# Substitutions in a nanobody designed against a Caudoviricetes DUF7213 domain-containing protein

Target sequence: MSEDEQWAALHQKLEDLVHEYSTLTEGSDGCIPVSWGLIVGYEAPQADGTSAGATSWLPRDGGQATWKSIGMLQTILNRMVTDS

Starting nanobody sequence: QVQLVESGGGLVQPGGSLRLSCAASGFTLYYYTMGWFRQDPGKEREFVAALEANIGAPAYADSVKGRFTISRDNAKNTLYLQMNNPKPEDTAVYYCARQVSPFDPSNAEYYGYWGQGTQVTVSS

Co-folded model of the target and the binder:
Amino acid sequence: MSEDEQWAALHQKLEDLVHEYSTLTEGSDGCIPVSWGLIVGYEAPQADGTSAGATSWLPRDGGQATWKSIGMLQTILNRMVTDS
Amino acid sequence: QVQLVESGGGLVQPGGSLRLSCAASGFTLYYYTMGWFRQDPGKEREFVAALEANIGAPAYADSVKGRFTISRDNAKNTLYLQMNNPKPEDTAVYYCARQVSPFDPSNAEYYGYWGQGTQVTVSS
Repeated sequence: MSEDEQWAALHQKLEDLVHEYSTLTEGSDGCIPVSWGLIVGYEAPQADGTSAGATSWLPRDGGQATWKSIGMLQTILNRMVTDS
Repeated sequence: QVQLVESGGGLVQPGGSLRLSCAASGFTLYYYTMGWFRQDPGKEREFVAALEANIGAPAYADSVKGRFTISRDNAKNTLYLQMNNPKPEDTAVYYCARQVSPFDPSNAEYYGYWGQGTQVTVSS
């Protein structure tokens, strides 16, 4: 399987997963998911005893605009920061 | 098969401009963090610029910030380095590279696919 085919298959799995999640979410009547993304955090031990970290972002396939990604992430971050 | 082919190098005068290209084949460039590195004979490779996977956020070495611009054309599957106001110290072989580990993009150790390089010479 080519890398392009692997990426296409991954994006299809994400579509299916988001659909399933949406069917479990209360208050979705008349609503459909239109934008999403995958955030993955990585850690690796370093020779000096510290830990290196990385975060990756994969937006929805099919031309999801950057402002949609920013809007979603800002909304969630604001909620996390302001909750007590 | 992953291949990276740099082109566009040559002789340039200080204060001029030059654009390097890196044609990628065997993979979709958009999905990977890509970098430009440069090397003088007998020295280690030096980070120049990187373009983050997907979103394409740029990062630059302090020595080139404000003068060089990294970009990509996803339709042509090609990475670019626009070199404005080059200086004699920018003289080097320039390499295009694809990251294989998602950590610090300025660290050449996290890159696993490299082009053969293109020479840039800035006259003094």

The site spans helical target residues, including Glu3, Asp4 and Trp7, and strand residues around Tyr42, Ala54 and Trp57. Initially, the nanobody's CDR1 faces Asp4 and Trp7, CDR2 lies against Trp57 to Pro59, and CDR3 reaches both Glu3 and the strands near Tyr42. Numbering is sequential along each chain, without an antibody numbering scheme.

Every structure and binding effect described here is predicted by computation, not measured. Each mutant is made from and compared with the baseline, the best design up to that point. Substitutions are always in the nanobody.

1. Y31W in CDR1 leaves predicted binding about the same, and the baseline stays. Tyr31 packs against target Trp7 and Leu58, while tryptophan also reaches His11 and Asp61. The extra surface covered by the larger ring brings no evident benefit.

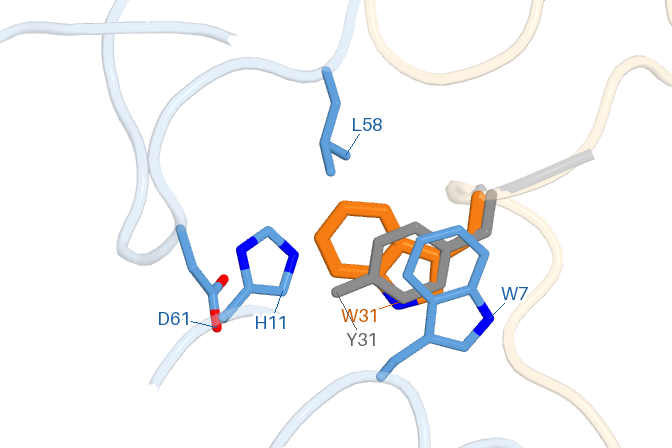
Y31W beside target Trp7, His11, Leu58 and Asp61, with the old side chain gray, the new one orange and target residues blue. Only one of the repeated predictions is pictured each time, with dashes for its possible hydrogen bonds; the description keeps to bonds found in a majority of the models.

2. Y32T, N54E and F103M together give a large predicted loss. In the baseline, Tyr32 hydrogen-bonds to target Glu3 and Trp7, Asn54 bonds to the Trp57 backbone, and Phe103 packs against Tyr42 to Ala44 and Ala52 to Ala54. The mutant cannot be placed reliably on the target, and with all three CDRs altered, the cause is unresolved.

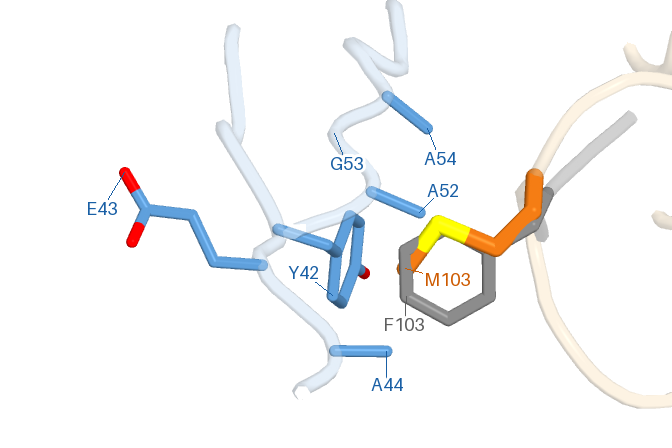
F103M with target Tyr42 to Ala44 and Ala52 to Ala54.

3. N54S in CDR2 produces a predicted gain and becomes the baseline. Serine keeps the hydrogen bond to the target's Trp57 backbone but gives up asparagine's packing against Leu58 and Pro59. A smaller polar group may fit more easily here, although the contacts alone do not explain the gain.

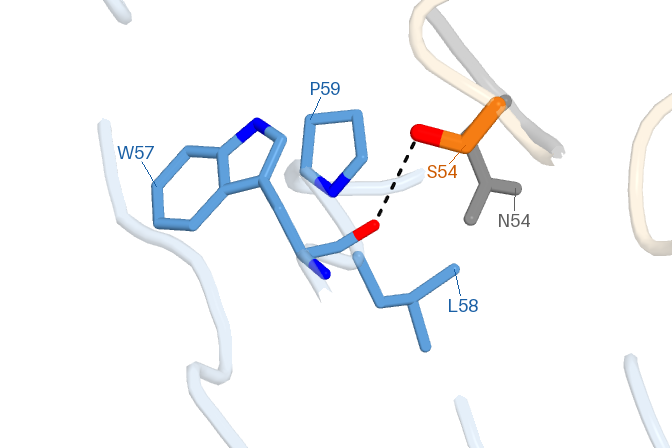
N54S near target Trp57, Leu58 and Pro59.

4. F27S with T28S yields a predicted gain, and both are carried forward. Phe27 only grazes target Glu3 and Asp4, whereas Ser27 packs against Glu3 and hydrogen-bonds to it. Ser28 retains a bond to Asp4, here through backbone. Small hydroxyl side chains plausibly suit this acidic stretch better than a phenyl ring, but the two effects are not separated.

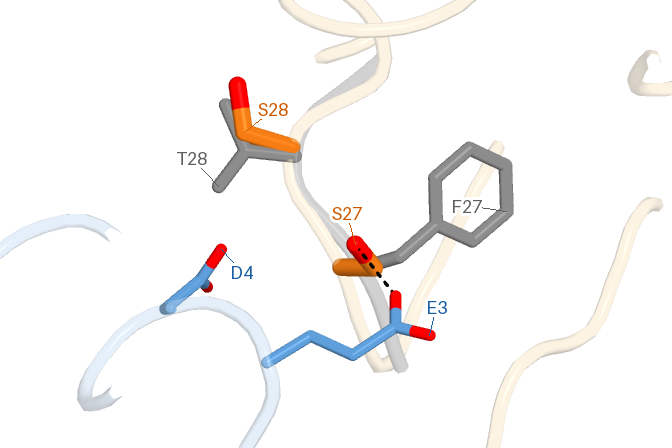
F27S and T28S alongside target Glu3 and Asp4.

5. Y31H makes no appreciable predicted difference and is not adopted. Like tyrosine in this baseline, histidine packs against target Trp7 and hydrogen-bonds to His11, though it misses Leu58. Nanobody Ser54 also trades its Trp57 backbone bond for packing against Pro59. The Leu58 contact appears dispensable.

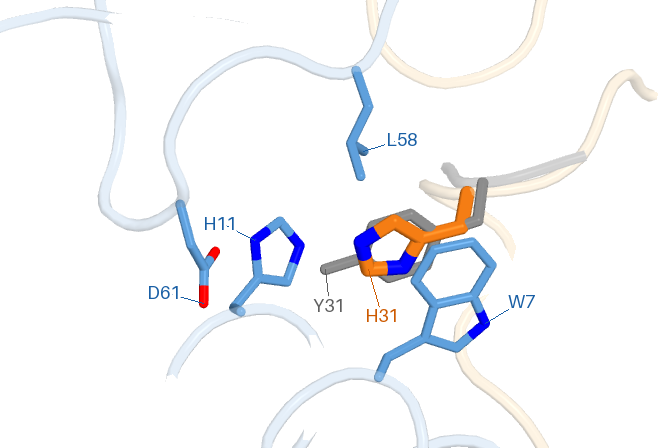
Y31H with target Trp7, His11, Leu58 and Asp61.

6. Combining S28F, I55T and F103Y causes a large predicted loss. No dependable model of the complex emerges, so the fate of the contacts with target Asp4, Trp57 and the Tyr42 patch is unknown. A bulky ring beside the acidic helix, a shorter residue at 55 or an added hydroxyl at 103 could each contribute.

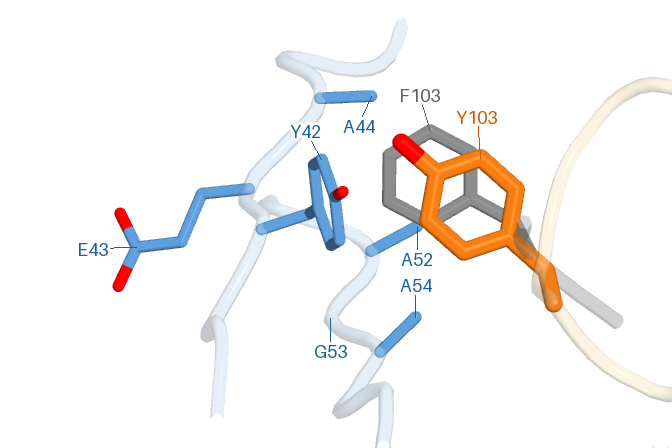
F103Y with target Tyr42 to Ala44 and Ala52 to Ala54.

7. With Y31H and Y110T, predicted binding is essentially unchanged, as is the baseline. His31 and Ser54 behave as in mutant 5. Tyr110 in CDR3 only brushes target Gln46, and threonine makes no lasting contact, which suggests that this ring contributes little.

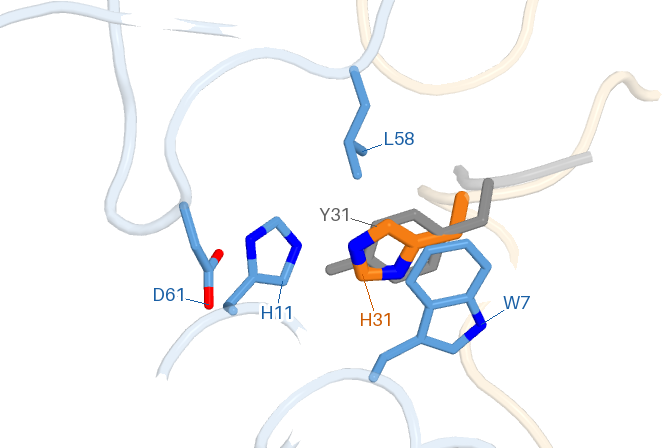
Y31H among target Trp7, His11, Leu58 and Asp61.

8. Y32F, I55L and Y110R bring a large predicted loss. Phe32 still packs against target Trp7 but, lacking a hydroxyl, forfeits the hydrogen bonds to Glu3 and Trp7. Leu55 retains packing against Trp57, and Arg110 stays marginal to Gln46. The missing hydroxyl is the likeliest cause, though it is not tested alone.

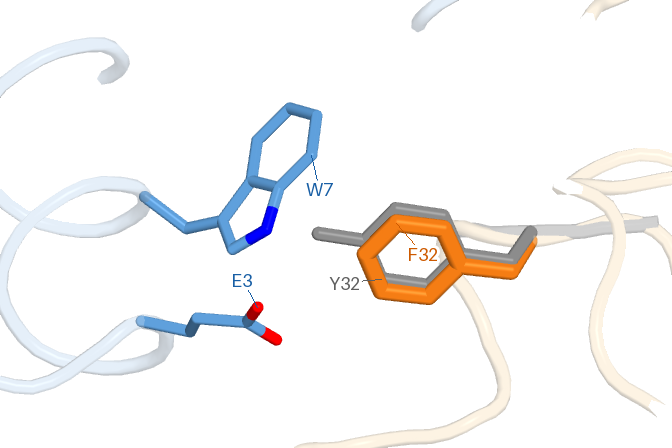
Y32F next to target Glu3 and Trp7.

9. G26Y, Y31H and I55Q result in a predicted gain, and all three enter the baseline. Ile55 only packs against target Trp57. Gln55 hydrogen-bonds to Trp57, Ser69 and the Gln64 backbone and packs against Pro59 and Thr66, its amide able both to donate and to accept. Nanobody Ser28 adds a bond to Asp4, and Ser54 again shifts from Trp57 to Pro59. Position 26 has no persistent contact either way and Y31H alone was neutral, so Gln55 is the probable source.

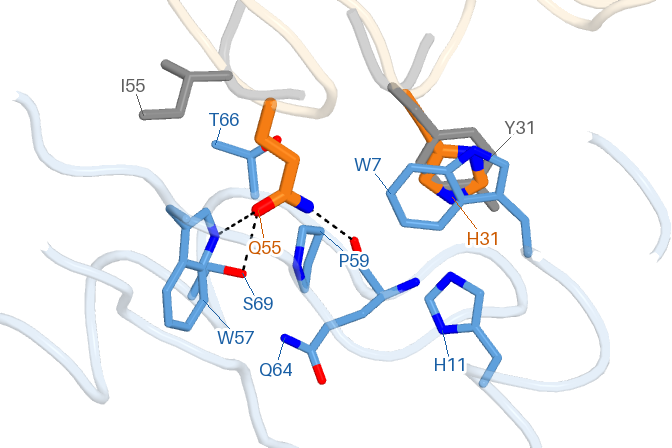
I55Q and Y31H with target Trp7, His11, Trp57, Pro59, Gln64, Thr66 and Ser69.

10. P102G in CDR3 leads to a predicted loss. Proline packs against target Tyr42 and Ala54, whereas glycine holds no stable contact, and neighbouring Phe103 loses touch with Gly53. The proline ring probably supplies both nonpolar surface and the stiffness that positions Phe103.

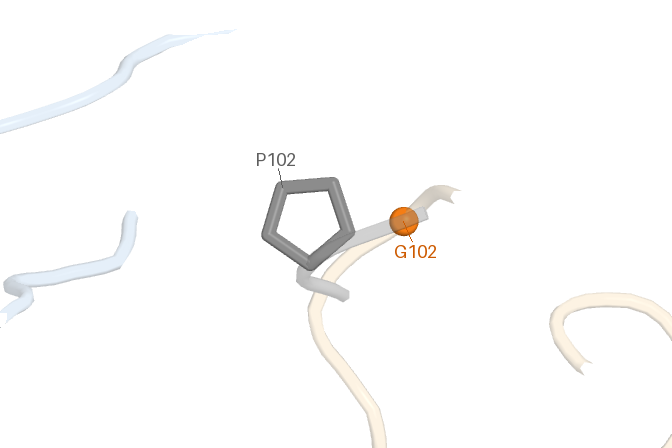
P102G, with the earlier nanobody superimposed on the mutant's pose and no target residue near enough to draw.

11. For R98E with F103W, the predicted loss is large. The mutant has no trustworthy placement on the target. Glutamate would turn the salt bridge between Arg98 and target Glu3 into a meeting of like charges, and tryptophan may be too large for the Phe103 site. Either could account for the result.

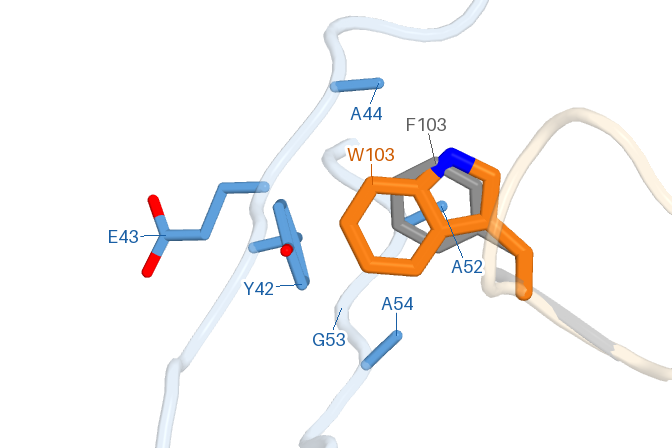
F103W superimposed on the baseline pose, with target Tyr42 to Ala44 and Ala52 to Ala54.

12. S27T, P102I and F103L incur a large predicted loss. Thr27 keeps the hydrogen bond to target Glu3 without the packing, and nanobody Ser28 moves its bonding from Asp4 to Glu3. Ile102 holds Tyr42 and Ala54 and adds Ser56, but Leu103 only skims the surface that phenylalanine covers. Hydrophobicity without a flat ring may be insufficient at 103, although the other changes could share responsibility.

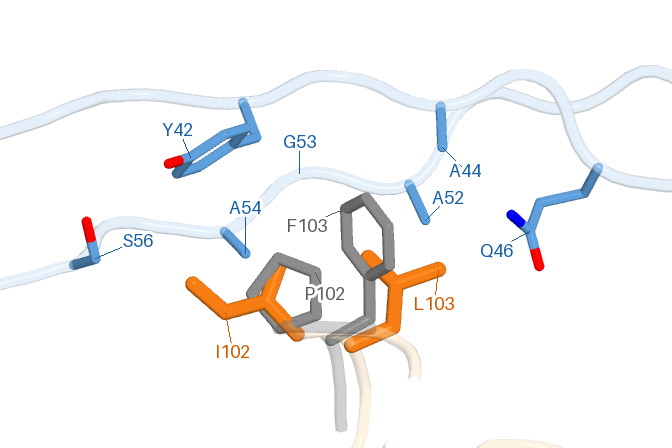
F103L and P102I with target Tyr42, Ala44, Gln46, Ala52 to Ala54 and Ser56.

13. Y30R, P102M and F103D also show a large predicted loss. Tyr30 scarcely reaches target Pro59, while Arg30 forms a salt bridge with Asp61. However, Met102 retains only Tyr42, Asp103 has no sustained contact, and His31 loses its bond to target His11. A carboxylate is probably ill suited to the largely nonpolar patch beside Glu43, and the new salt bridge does not offset the combined changes.

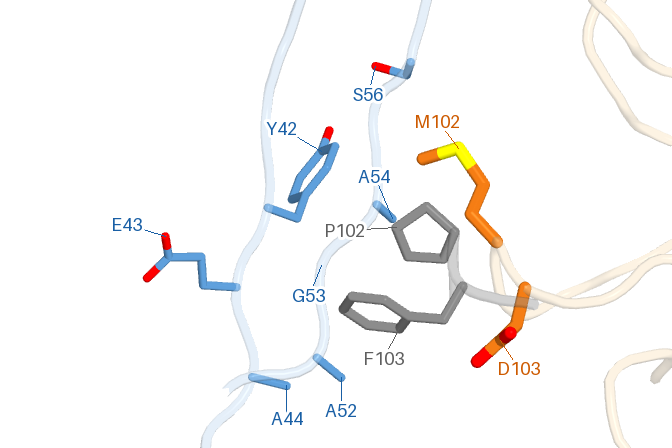
F103D and P102M with target Tyr42 to Ala44, Ala52 to Ala54 and Ser56.

14. S28T, restoring the starting residue, gives a predicted loss. Threonine still hydrogen-bonds to target Asp4, but the backbone bond switches to Glu3. Nanobody Tyr32 gains packing against Glu3, while Ser27 loses it and His31 loses its His11 bond. The added methyl group seems to shift how CDR1 sits on the helix.

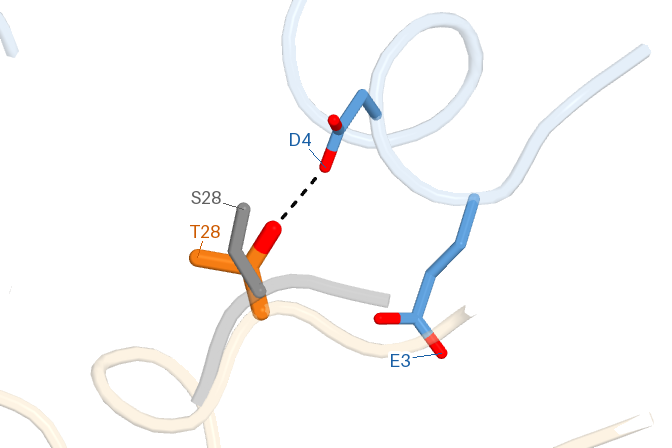
S28T beside target Glu3 and Asp4.

15. A large predicted loss follows S27P, Y32G and F103M, and the complex cannot be modelled with confidence. These substitutions remove the hydroxyl that bonds to target Glu3 and the rings that rest against Trp7 and the Tyr42 patch. Proline and glycine may also reshape CDR1, so no single cause can be assigned.

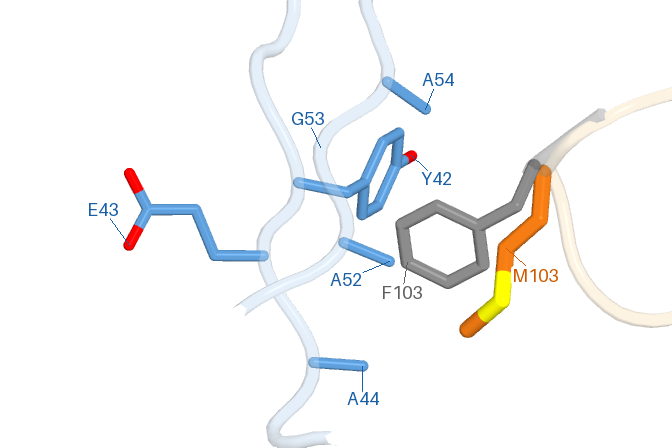
F103M superimposed on the baseline pose, with target Tyr42 to Ala44 and Ala52 to Ala54.

16. The reversion H31Y is predicted to be neutral, so histidine stays. Tyrosine preserves the packing against target Trp7 and the hydrogen bond to His11, and adds packing against His11 and Leu58. As before, wider coverage at this position offers no clear advantage.

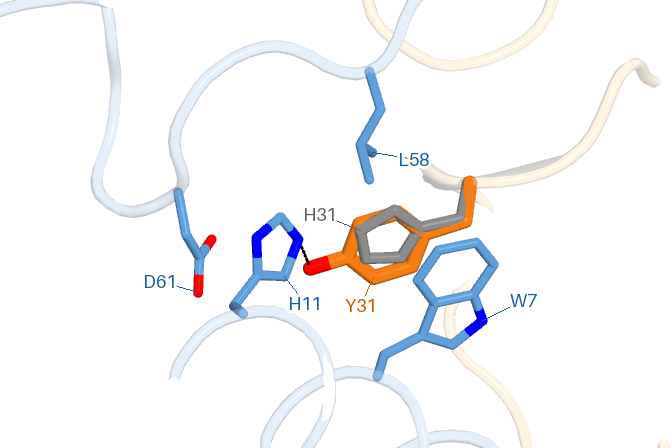
H31Y with target Trp7, His11, Leu58 and Asp61.

17. Q55S produces a predicted loss. Serine makes only glancing contact with target Trp57, and glutamine's hydrogen bonds and its packing against Pro59 and Thr66 disappear. Serine is polar but apparently too short to reach Gln64 and Ser69, which supports a role for Gln55 in the gain of mutant 9.

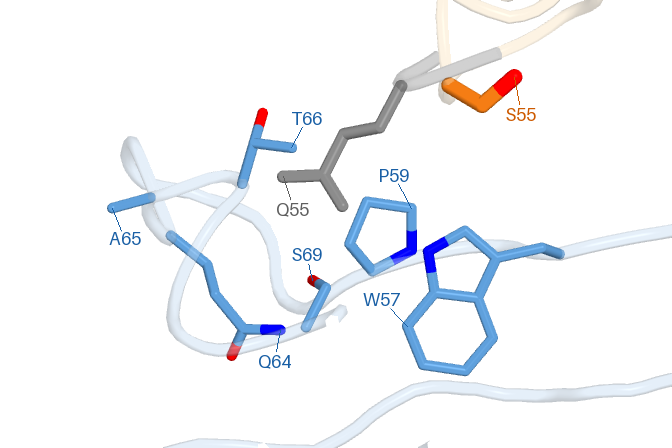
Q55S with target Trp57, Pro59, Gln64 to Thr66 and Ser69.

18. Reverting S27F, S54N and Q55I together causes a large predicted loss. Asn54 recovers the bond to the target's Trp57 backbone and packing against Leu58. Phe27, however, cannot replace serine's bond to Glu3, Ile55 hardly meets Trp57, and His31 loses its His11 bond. The result is consistent with the earlier gains, without ranking the three positions.

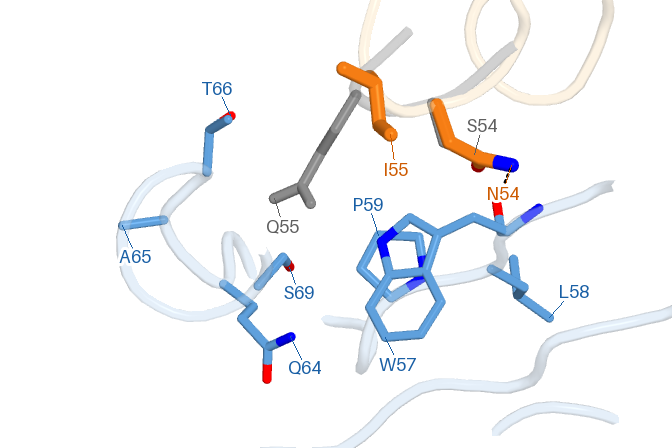
Q55I and S54N with target Trp57 to Pro59, Gln64 to Thr66 and Ser69.

The best design overall is mutant 9, carrying G26Y, F27S, T28S, Y31H, N54S and I55Q. It shows a large predicted gain over the start, and its interface is modelled with moderate confidence.

Final nanobody sequence: QVQLVESGGGLVQPGGSLRLSCAASYSSLYHYTMGWFRQDPGKEREFVAALEASQGAPAYADSVKGRFTISRDNAKNTLYLQMNNPKPEDTAVYYCARQVSPFDPSNAEYYGYWGQGTQVTVSS

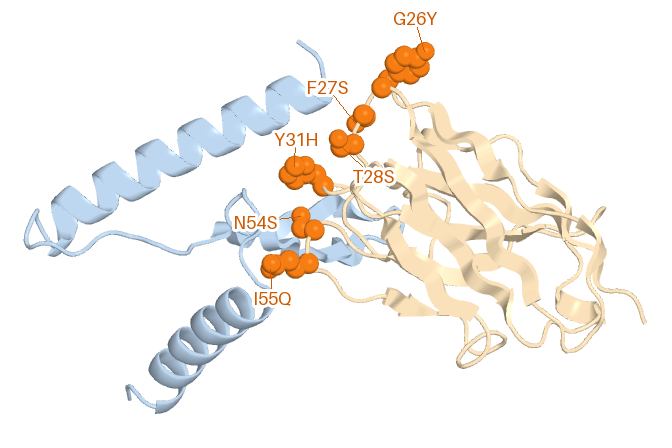
The final complex, with the target pale blue, the nanobody pale orange and side chains that differ from the start as orange spheres.

Against the target's acidic helix, the predictions favor small hydroxyl residues at nanobody positions 27 and 28, facing Glu3 and Asp4, with serine preferred to threonine at 28. They also favor keeping Arg98 opposite Glu3 and the hydrogen-bonding ring of Tyr32 against Trp7, although those two residues are changed only in combinations. Position 31 accepts histidine, tyrosine or tryptophan.

In CDR2, the predictions favor a small serine at 54 and a longer polar glutamine at 55, which links target Trp57, Gln64 and Ser69. In CDR3, they favor Pro102 and Phe103 on the patch around target Tyr42 and Ala54. Every mutant replacing Phe103 shows a large predicted loss, though each carries other substitutions too. The changes to avoid are glycine at 102, a short side chain at 55 and, less certainly, removal of the Tyr32 hydroxyl, replacement of Phe103 or a negative charge at 98.